Mutants of a minibinder against a MoaF-related protein

The binder covered a surface of β-strands and adjoining loops on a MoaF-related domain-containing protein from Sinorhizobium psoraleae. All structures and all gains or losses in binding were computed, and none was checked by experiment.

Target, possibly one domain of the protein: MTANNVQAIREGSILSYEWTEGGFTGNVYEVTLLPKGKLTWRGLEGSESGQSAIEDQVTVREVAPGVTQVAWLESVGYTVNLIIVPGEGRVFGLVTNGTEFYPHAGKLREVR

Starting binder, with three helices: DELLLDDFPEFEYDENMPYQEFRQEFTDWFMEILEQMLDRNGLGLDEFFYFLYGADEEDRELFEELLDYADEILEEFKENQ

In silico complex, binder last:
Amino acid sequence: MTANNVQAIREGSILSYEWTEGGFTGNVYEVTLLPKGKLTWRGLEGSESGQSAIEDQVTVREVAPGVTQVAWLESVGYTVNLIIVPGEGRVFGLVTNGTEFYPHAGKLREVR
Amino acid sequence: DELLLDDFPEFEYDENMPYQEFRQEFTDWFMEILEQMLDRNGLGLDEFFYFLYGADEEDRELFEELLDYADEILEEFKENQ
Repeated sequence: MTANNVQAIREGSILSYEWTEGGFTGNVYEVTLLPKGKLTWRGLEGSESGQSAIEDQVTVREVAPGVTQVAWLESVGYTVNLIIVPGEGRVFGLVTNGTEFYPHAGKLREVR
Repeated sequence: DELLLDDFPEFEYDENMPYQEFRQEFTDWFMEILEQMLDRNGLGLDEFFYFLYGADEEDRELFEELLDYADEILEEFKENQ
């Protein structure tokens, strides 16, 4: 059982997800939510496997029952906006900067 | 022997360093310390939840100090640009 019915996404949560639609299809990530508006992420599979970063401008918000936004500004200038729906096992993402626009959809592997 | 913030290497950087290079080195520094704090608790990175909610108060306070120090470093770099 994933955390679909029993676990909120909050500080300390670890999310793993895989993009199945969009330009980064096949990439798998792990995101760890830290206190004080920070997170770390690392690439587990795909073109960013082995890469990692700490990001320090993070928003986590339950925007509707069972729907959580996790959004951040990456140090390299991309804005990432995830919509996470644990009850459906889905993640939707938009990665953008001033000239690039990368919508994605995928599956939520785990929420810890 | 308790782990203290002074036991970790200071983050040293070139004030003329491009921001993206600064951020990569900053990430490497932070992740090394985080991994050390986790390892001393018998945990890996994928077990951070157990560290945050299960570690002793002193370890959590040290981690919060690390986060505050990280913010100071980021602010100092910004001010020197």

Each mutant was made from, and compared with, the best design so far, called the parent.

1. E47Y replaced a loop glutamate that grazed target Ile14, and E64V a helix 3 glutamate that grazed target Lys36. The mutant scored far below the parent and could not be placed reliably on the target. Its slight original contacts did not explain so large a drop.

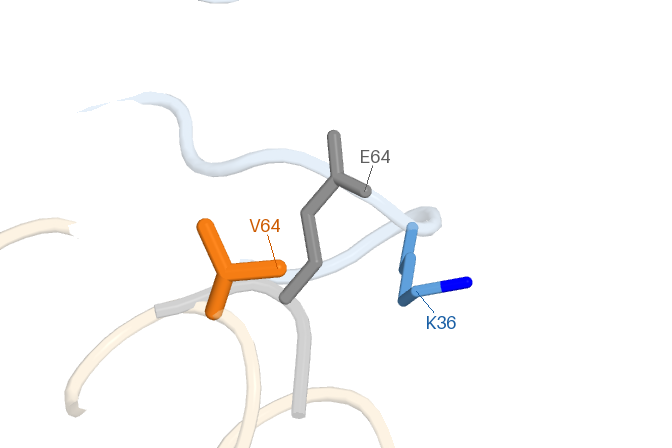
E64V beside target Lys36, with the old side chain gray, the new one orange and target residues blue, as in all close-ups. These views use one predicted model apiece and draw its polar contacts as dashes; the text follows the consensus of the predictions, so the two can differ.

2. E47Y was paired with L67Y, which replaced a helix 3 leucine lying against target Pro35 and Lys36. Predicted affinity fell, and the binding mode became uncertain. Tyrosine may have been too bulky for the leucine's place, though either edit could have been responsible.

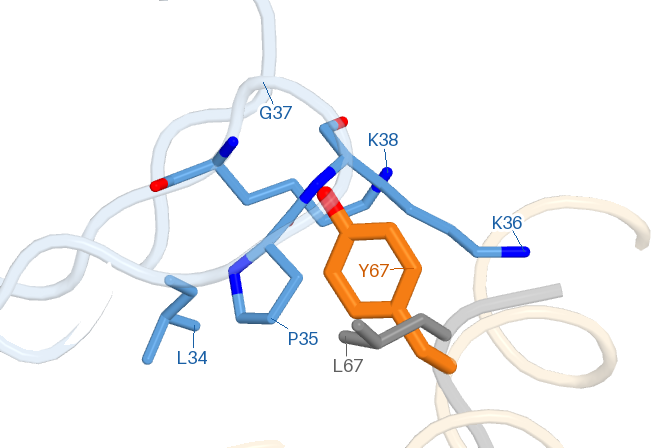
L67Y overlaid on the parent's pose, near target Pro35, Lys36 and Lys38.

3. F26M removed a helix 1 ring resting on target Ile54, while L45D changed a loop leucine at the fringe of target Ile14 and Arg42. This mutant ranked lower, with no dependable model of the complex. Methionine's flexibility or a charge beside the nonpolar Ile14 could have been the cause.

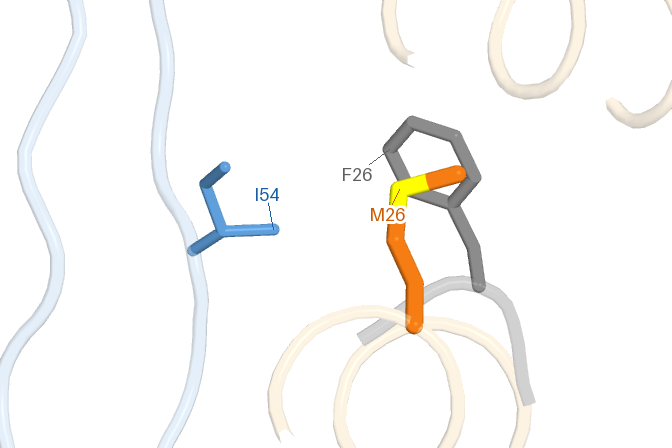
F26M beside target Ile54.

4. T27D altered a helix 1 threonine that touched target Ala53 and hydrogen-bonded to the Ile54 backbone, and L67H again replaced the leucine on target Pro35 and Lys36. The mutant was predicted to bind much more weakly. No trustworthy pose emerged, perhaps because both edits put greater polarity into closely packed places.

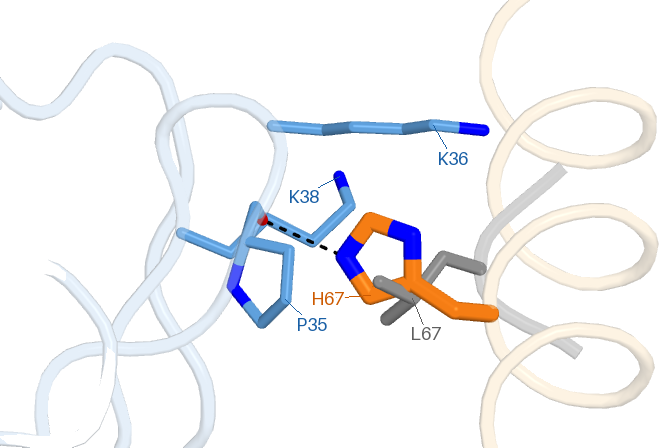
L67H near target Pro35, Lys36 and Lys38.

5. F63Q alone replaced the helix 3 phenylalanine lying on target Pro35. Predicted affinity fell sharply, and the model lost any well-defined pose. Aromatic rings stack favorably on proline, and glutamine probably could not supply that surface or support the helix as well.

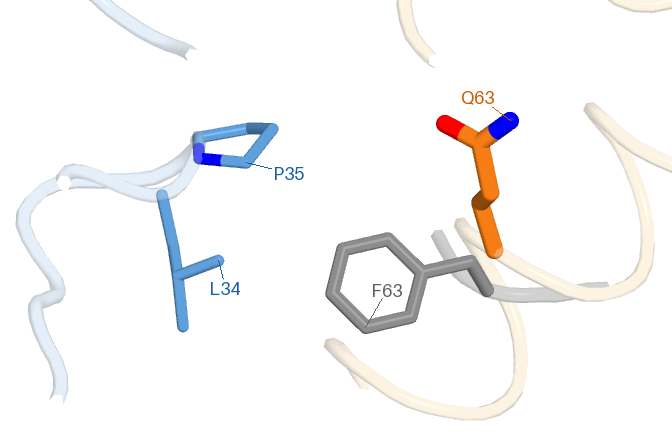
F63Q near target Leu34 and Pro35.

6. L67E changed the leucine on target Pro35 and Lys36, and D68E lengthened an aspartate that formed a salt bridge with that lysine. The pair ranked far lower and left the docking unresolved. Added negative charge near the lysine apparently could not make up for lost nonpolar packing or altered bridge geometry.

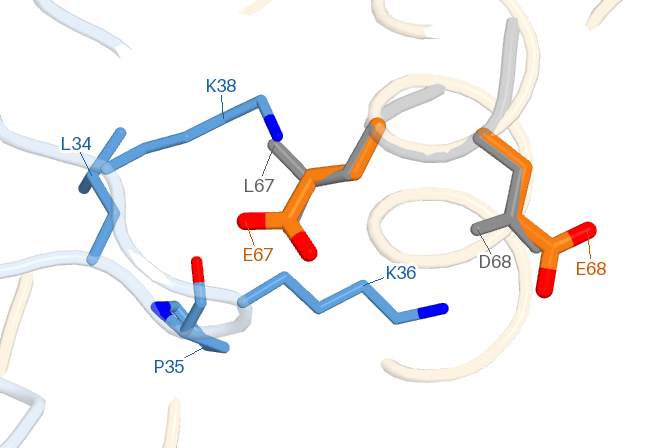
L67E and D68E overlaid on the parent's pose, near target Pro35, Lys36 and Lys38.

7. R23Q replaced a helix 1 arginine that bonded to the target's Ile54 backbone, paired with Asp56 and touched Ser75. L74E replaced a helix 3 leucine against target Asp56. The mutant scored above the parent and took its place. Gln23 rested on target Ala53, and Glu74 brushed Ser75. Binder Tyr19, Gln20 and Gln24 gained hydrogen bonds to target Ser75, Gln51 and the Gly50 backbone, respectively. Helix 1 may have settled more favorably, outweighing the lost salt bridge and some helix 2 contacts.

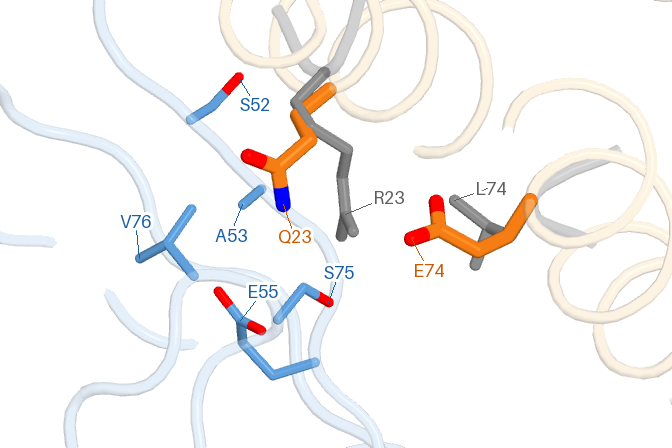
R23Q and L74E near target Ala53, Glu55 and Ser75, with the old binder overlaid on the new pose.

8. Q23H put a ring where glutamine had touched target Ala53. Predicted affinity was essentially unchanged, and the parent was kept. His23 hydrogen-bonded to target Ser75 and the Ile54 backbone, but the bonds just gained by binder Tyr19, Gln20 and Gln24 disappeared. One network seemed to have been traded for another of similar worth.

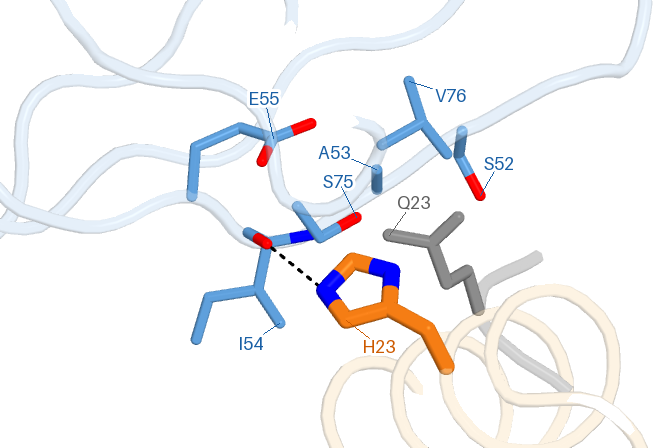
Q23H near target Ala53, Ile54 and Ser75.

9. T27S removed a methyl group from the threonine that now contacted target Thr40, Ser52, Ala53 and the Ile54 backbone. D68E again extended the partner of target Lys36. The mutant ranked far lower. Ser27 bonded to target Ser52 and the Ala53 backbone but lost Thr40, while Glu68 scarcely reached Lys36, which paired with binder Glu64 instead. Either site may have required an exact fit.

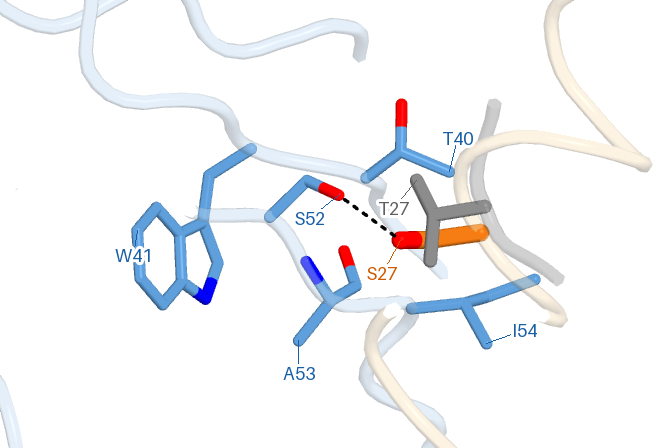
T27S near target Thr40, Ser52, Ala53 and Ile54.

10. D28S shortened a helix 1 aspartate hydrogen-bonded to target Ser52, and L45Q replaced the leucine now packed against target Ile14. Much weaker binding was predicted. Both new side chains made only glancing contact, and binder Gln24 lost its backbone bonds to target Ser52, suggesting that the interface had loosened in two places.

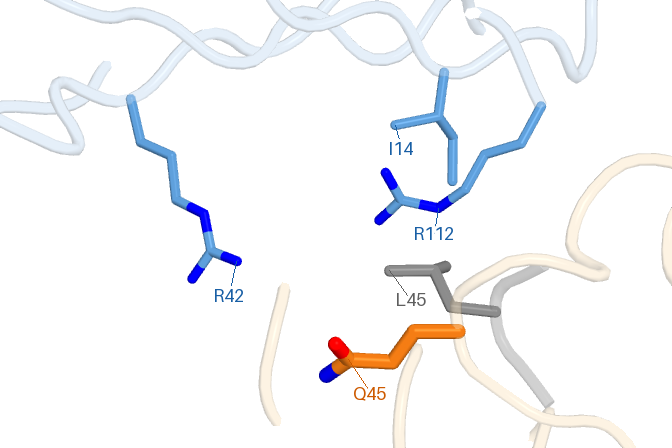
L45Q near target Ile14, Arg42 and Arg112.

11. Q23K replaced the glutamine on target Ala53, and E74Y the glutamate skimming target Ser75. The mutant scored well below the parent and had no credible docked structure. The edits reversed the charge change of mutant 7, but their separate effects were unknown.

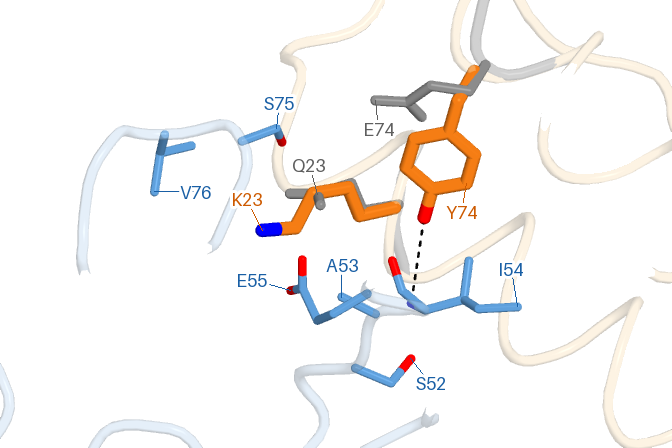
Q23K and E74Y near target Ala53, Glu55 and Ser75.

12. F49A trimmed a helix 2 ring lying against target Arg10, and E64D shortened a glutamate that by now had no lasting target contact. Predicted affinity rose, and both edits were carried forward. Ala49 met target Gly12, and Asp64 lightly touched Lys36. A smaller side chain may have let helix 2 sit closer, though neither edit was tested alone.

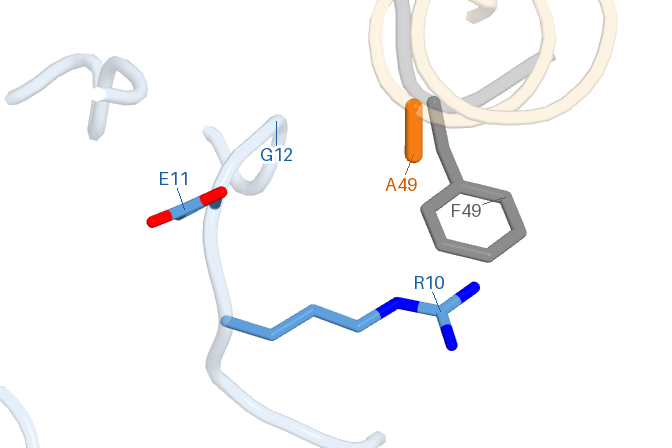
F49A near target Arg10, Glu11 and Gly12.

13. F30H altered the helix 1 ring set among target Leu34, Thr40 and Ile54. D71E lengthened a helix 3 aspartate that paired with target Lys38 and lay near the like-charged Asp56. Predicted affinity fell steeply, and no pose was convincing. Histidine probably suited the largely nonpolar patch poorly, and glutamate may have upset the salt bridge.

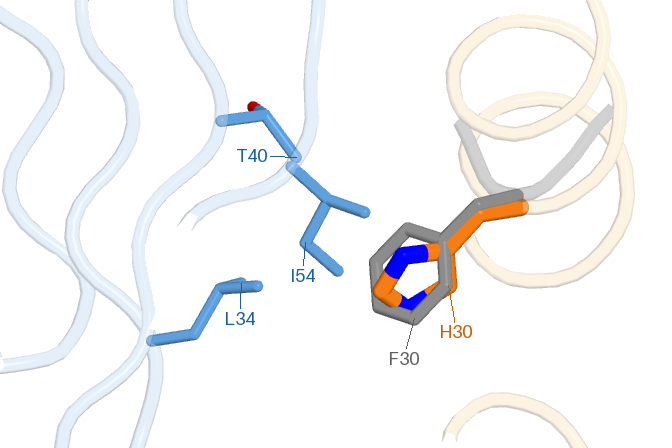
F30H overlaid on the parent's pose, among target Leu34, Thr40 and Ile54.

14. Q20R replaced a helix 1 glutamine hydrogen-bonded to target Gln51. The mutant was predicted to bind more tightly and became the parent. Arg20 bonded to Gln51 through its own backbone and packed against target Val76. That added packing plausibly explained the gain, since no new salt bridge appeared.

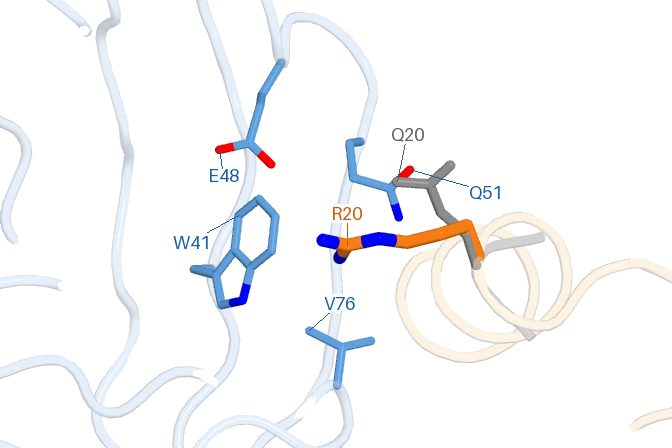
Q20R near target Trp41, Glu48, Gln51 and Val76.

15. Q23L and D64L put leucines in place of the glutamine on target Ala53 and the aspartate against target Lys36. The result ranked far lower. Leu23 touched target Ser75, and Leu64 lay on Pro35 and Lys36, but binder Arg20 and Gln24 lost backbone bonds to target Gln51 and Ser52. The new nonpolar contacts apparently did not repay those losses.

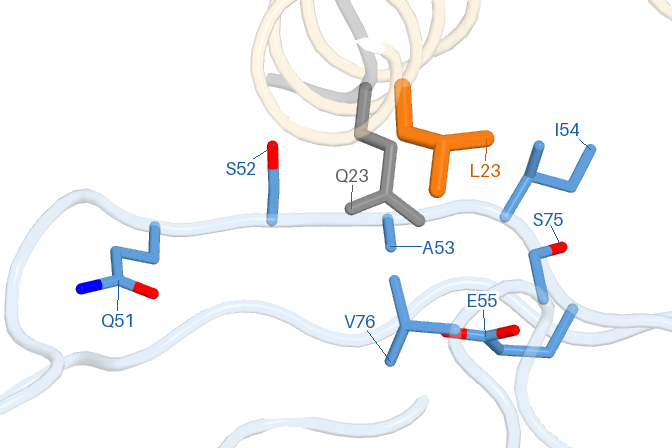
Q23L near target Ser52, Ala53 and Ser75.

16. Q24V replaced the helix 1 glutamine that touched target Gln51 and bonded to Gly50 and Ser52. Q36M changed another helix 1 glutamine with no persistent target contact. The mutant scored level with the parent and was not kept. Val24 retained only the Gln51 packing, and Met36 stayed out of the interface. Binder Thr27 gained a bond to the target's Ala53 backbone, perhaps offsetting the hydrogen bonds lost.

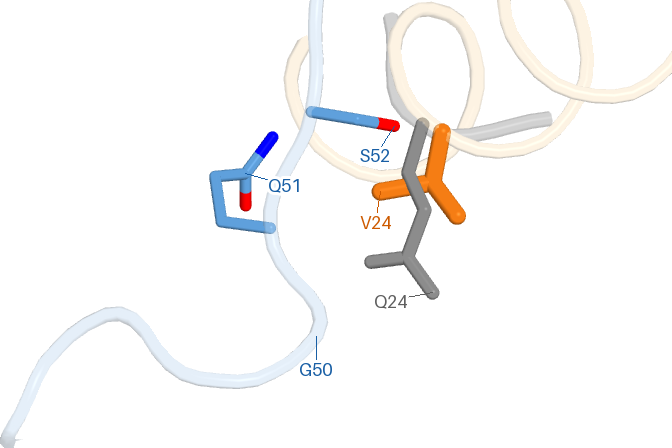
Q24V near target Gly50, Gln51 and Ser52.

17. F26L changed the ring on target Ile54, and L45I the leucine on target Ile14. The ranking hardly moved, so the parent stood. Leu26 still packed on Ile54, while Ile45 only skimmed Ile14. Unlike mutant 3, this pair left both sites nonpolar, which may explain the tolerance.

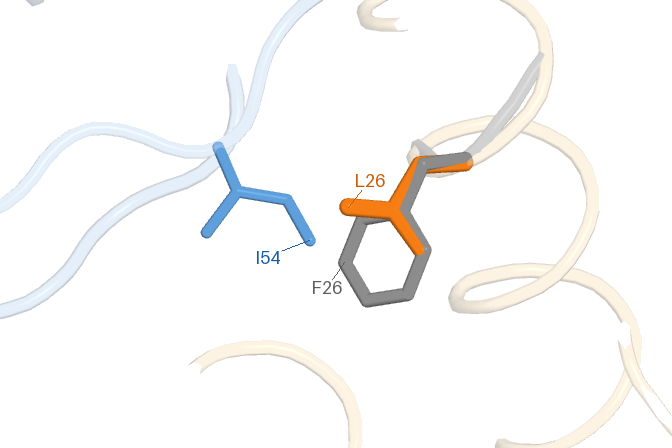
F26L beside target Ile54.

The best design was mutant 14, carrying Q20R, R23Q, F49A, E64D and L74E. It ranked far higher than the starting binder and had a confidently modelled interface.

Final binder: DELLLDDFPEFEYDENMPYREFQQEFTDWFMEILEQMLDRNGLGLDEFAYFLYGADEEDRELFDELLDYADEIEEEFKENQ

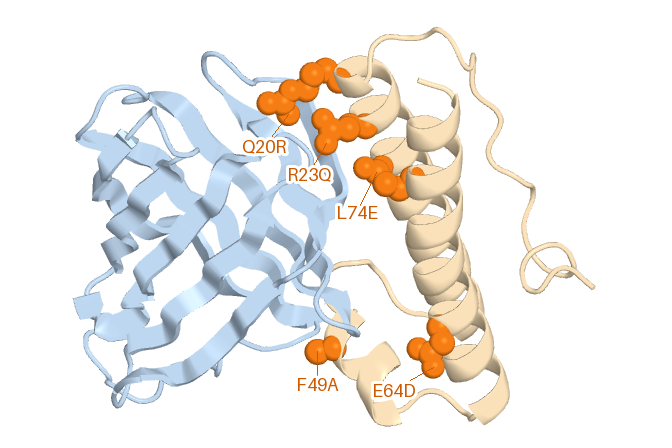
The final complex, with the target pale blue, the binder pale orange and side chains that differ from the start as orange spheres.

The predictions favored nonpolar cover for target Leu34, Pro35 and Ile54, supplied by binder Phe30, Phe48, Phe63 and Leu67. The evidence was clearest for Phe63, the only one of these edited alone. Binder positions 26 and 45 accepted other nonpolar side chains. Along the target strand from Gly50 to Ile54, the favored arrangement was Thr27 and Asp28, with glutamine or histidine at 23 and Arg20 reaching target Val76. Binder Gln24 was replaceable despite its many bonds. Aspartates at 68 and 71 suited target Lys36 and Lys38, while Ala49 with Asp64, and Glu74 with Gln23, were favored as pairs.

The changes to avoid, judged mostly from double mutants, were polar replacements at binder positions 30, 45, 63 and 67, loss of Thr27, longer acids at 68 and 71, tyrosine at 47, and nonpolar residues at 64.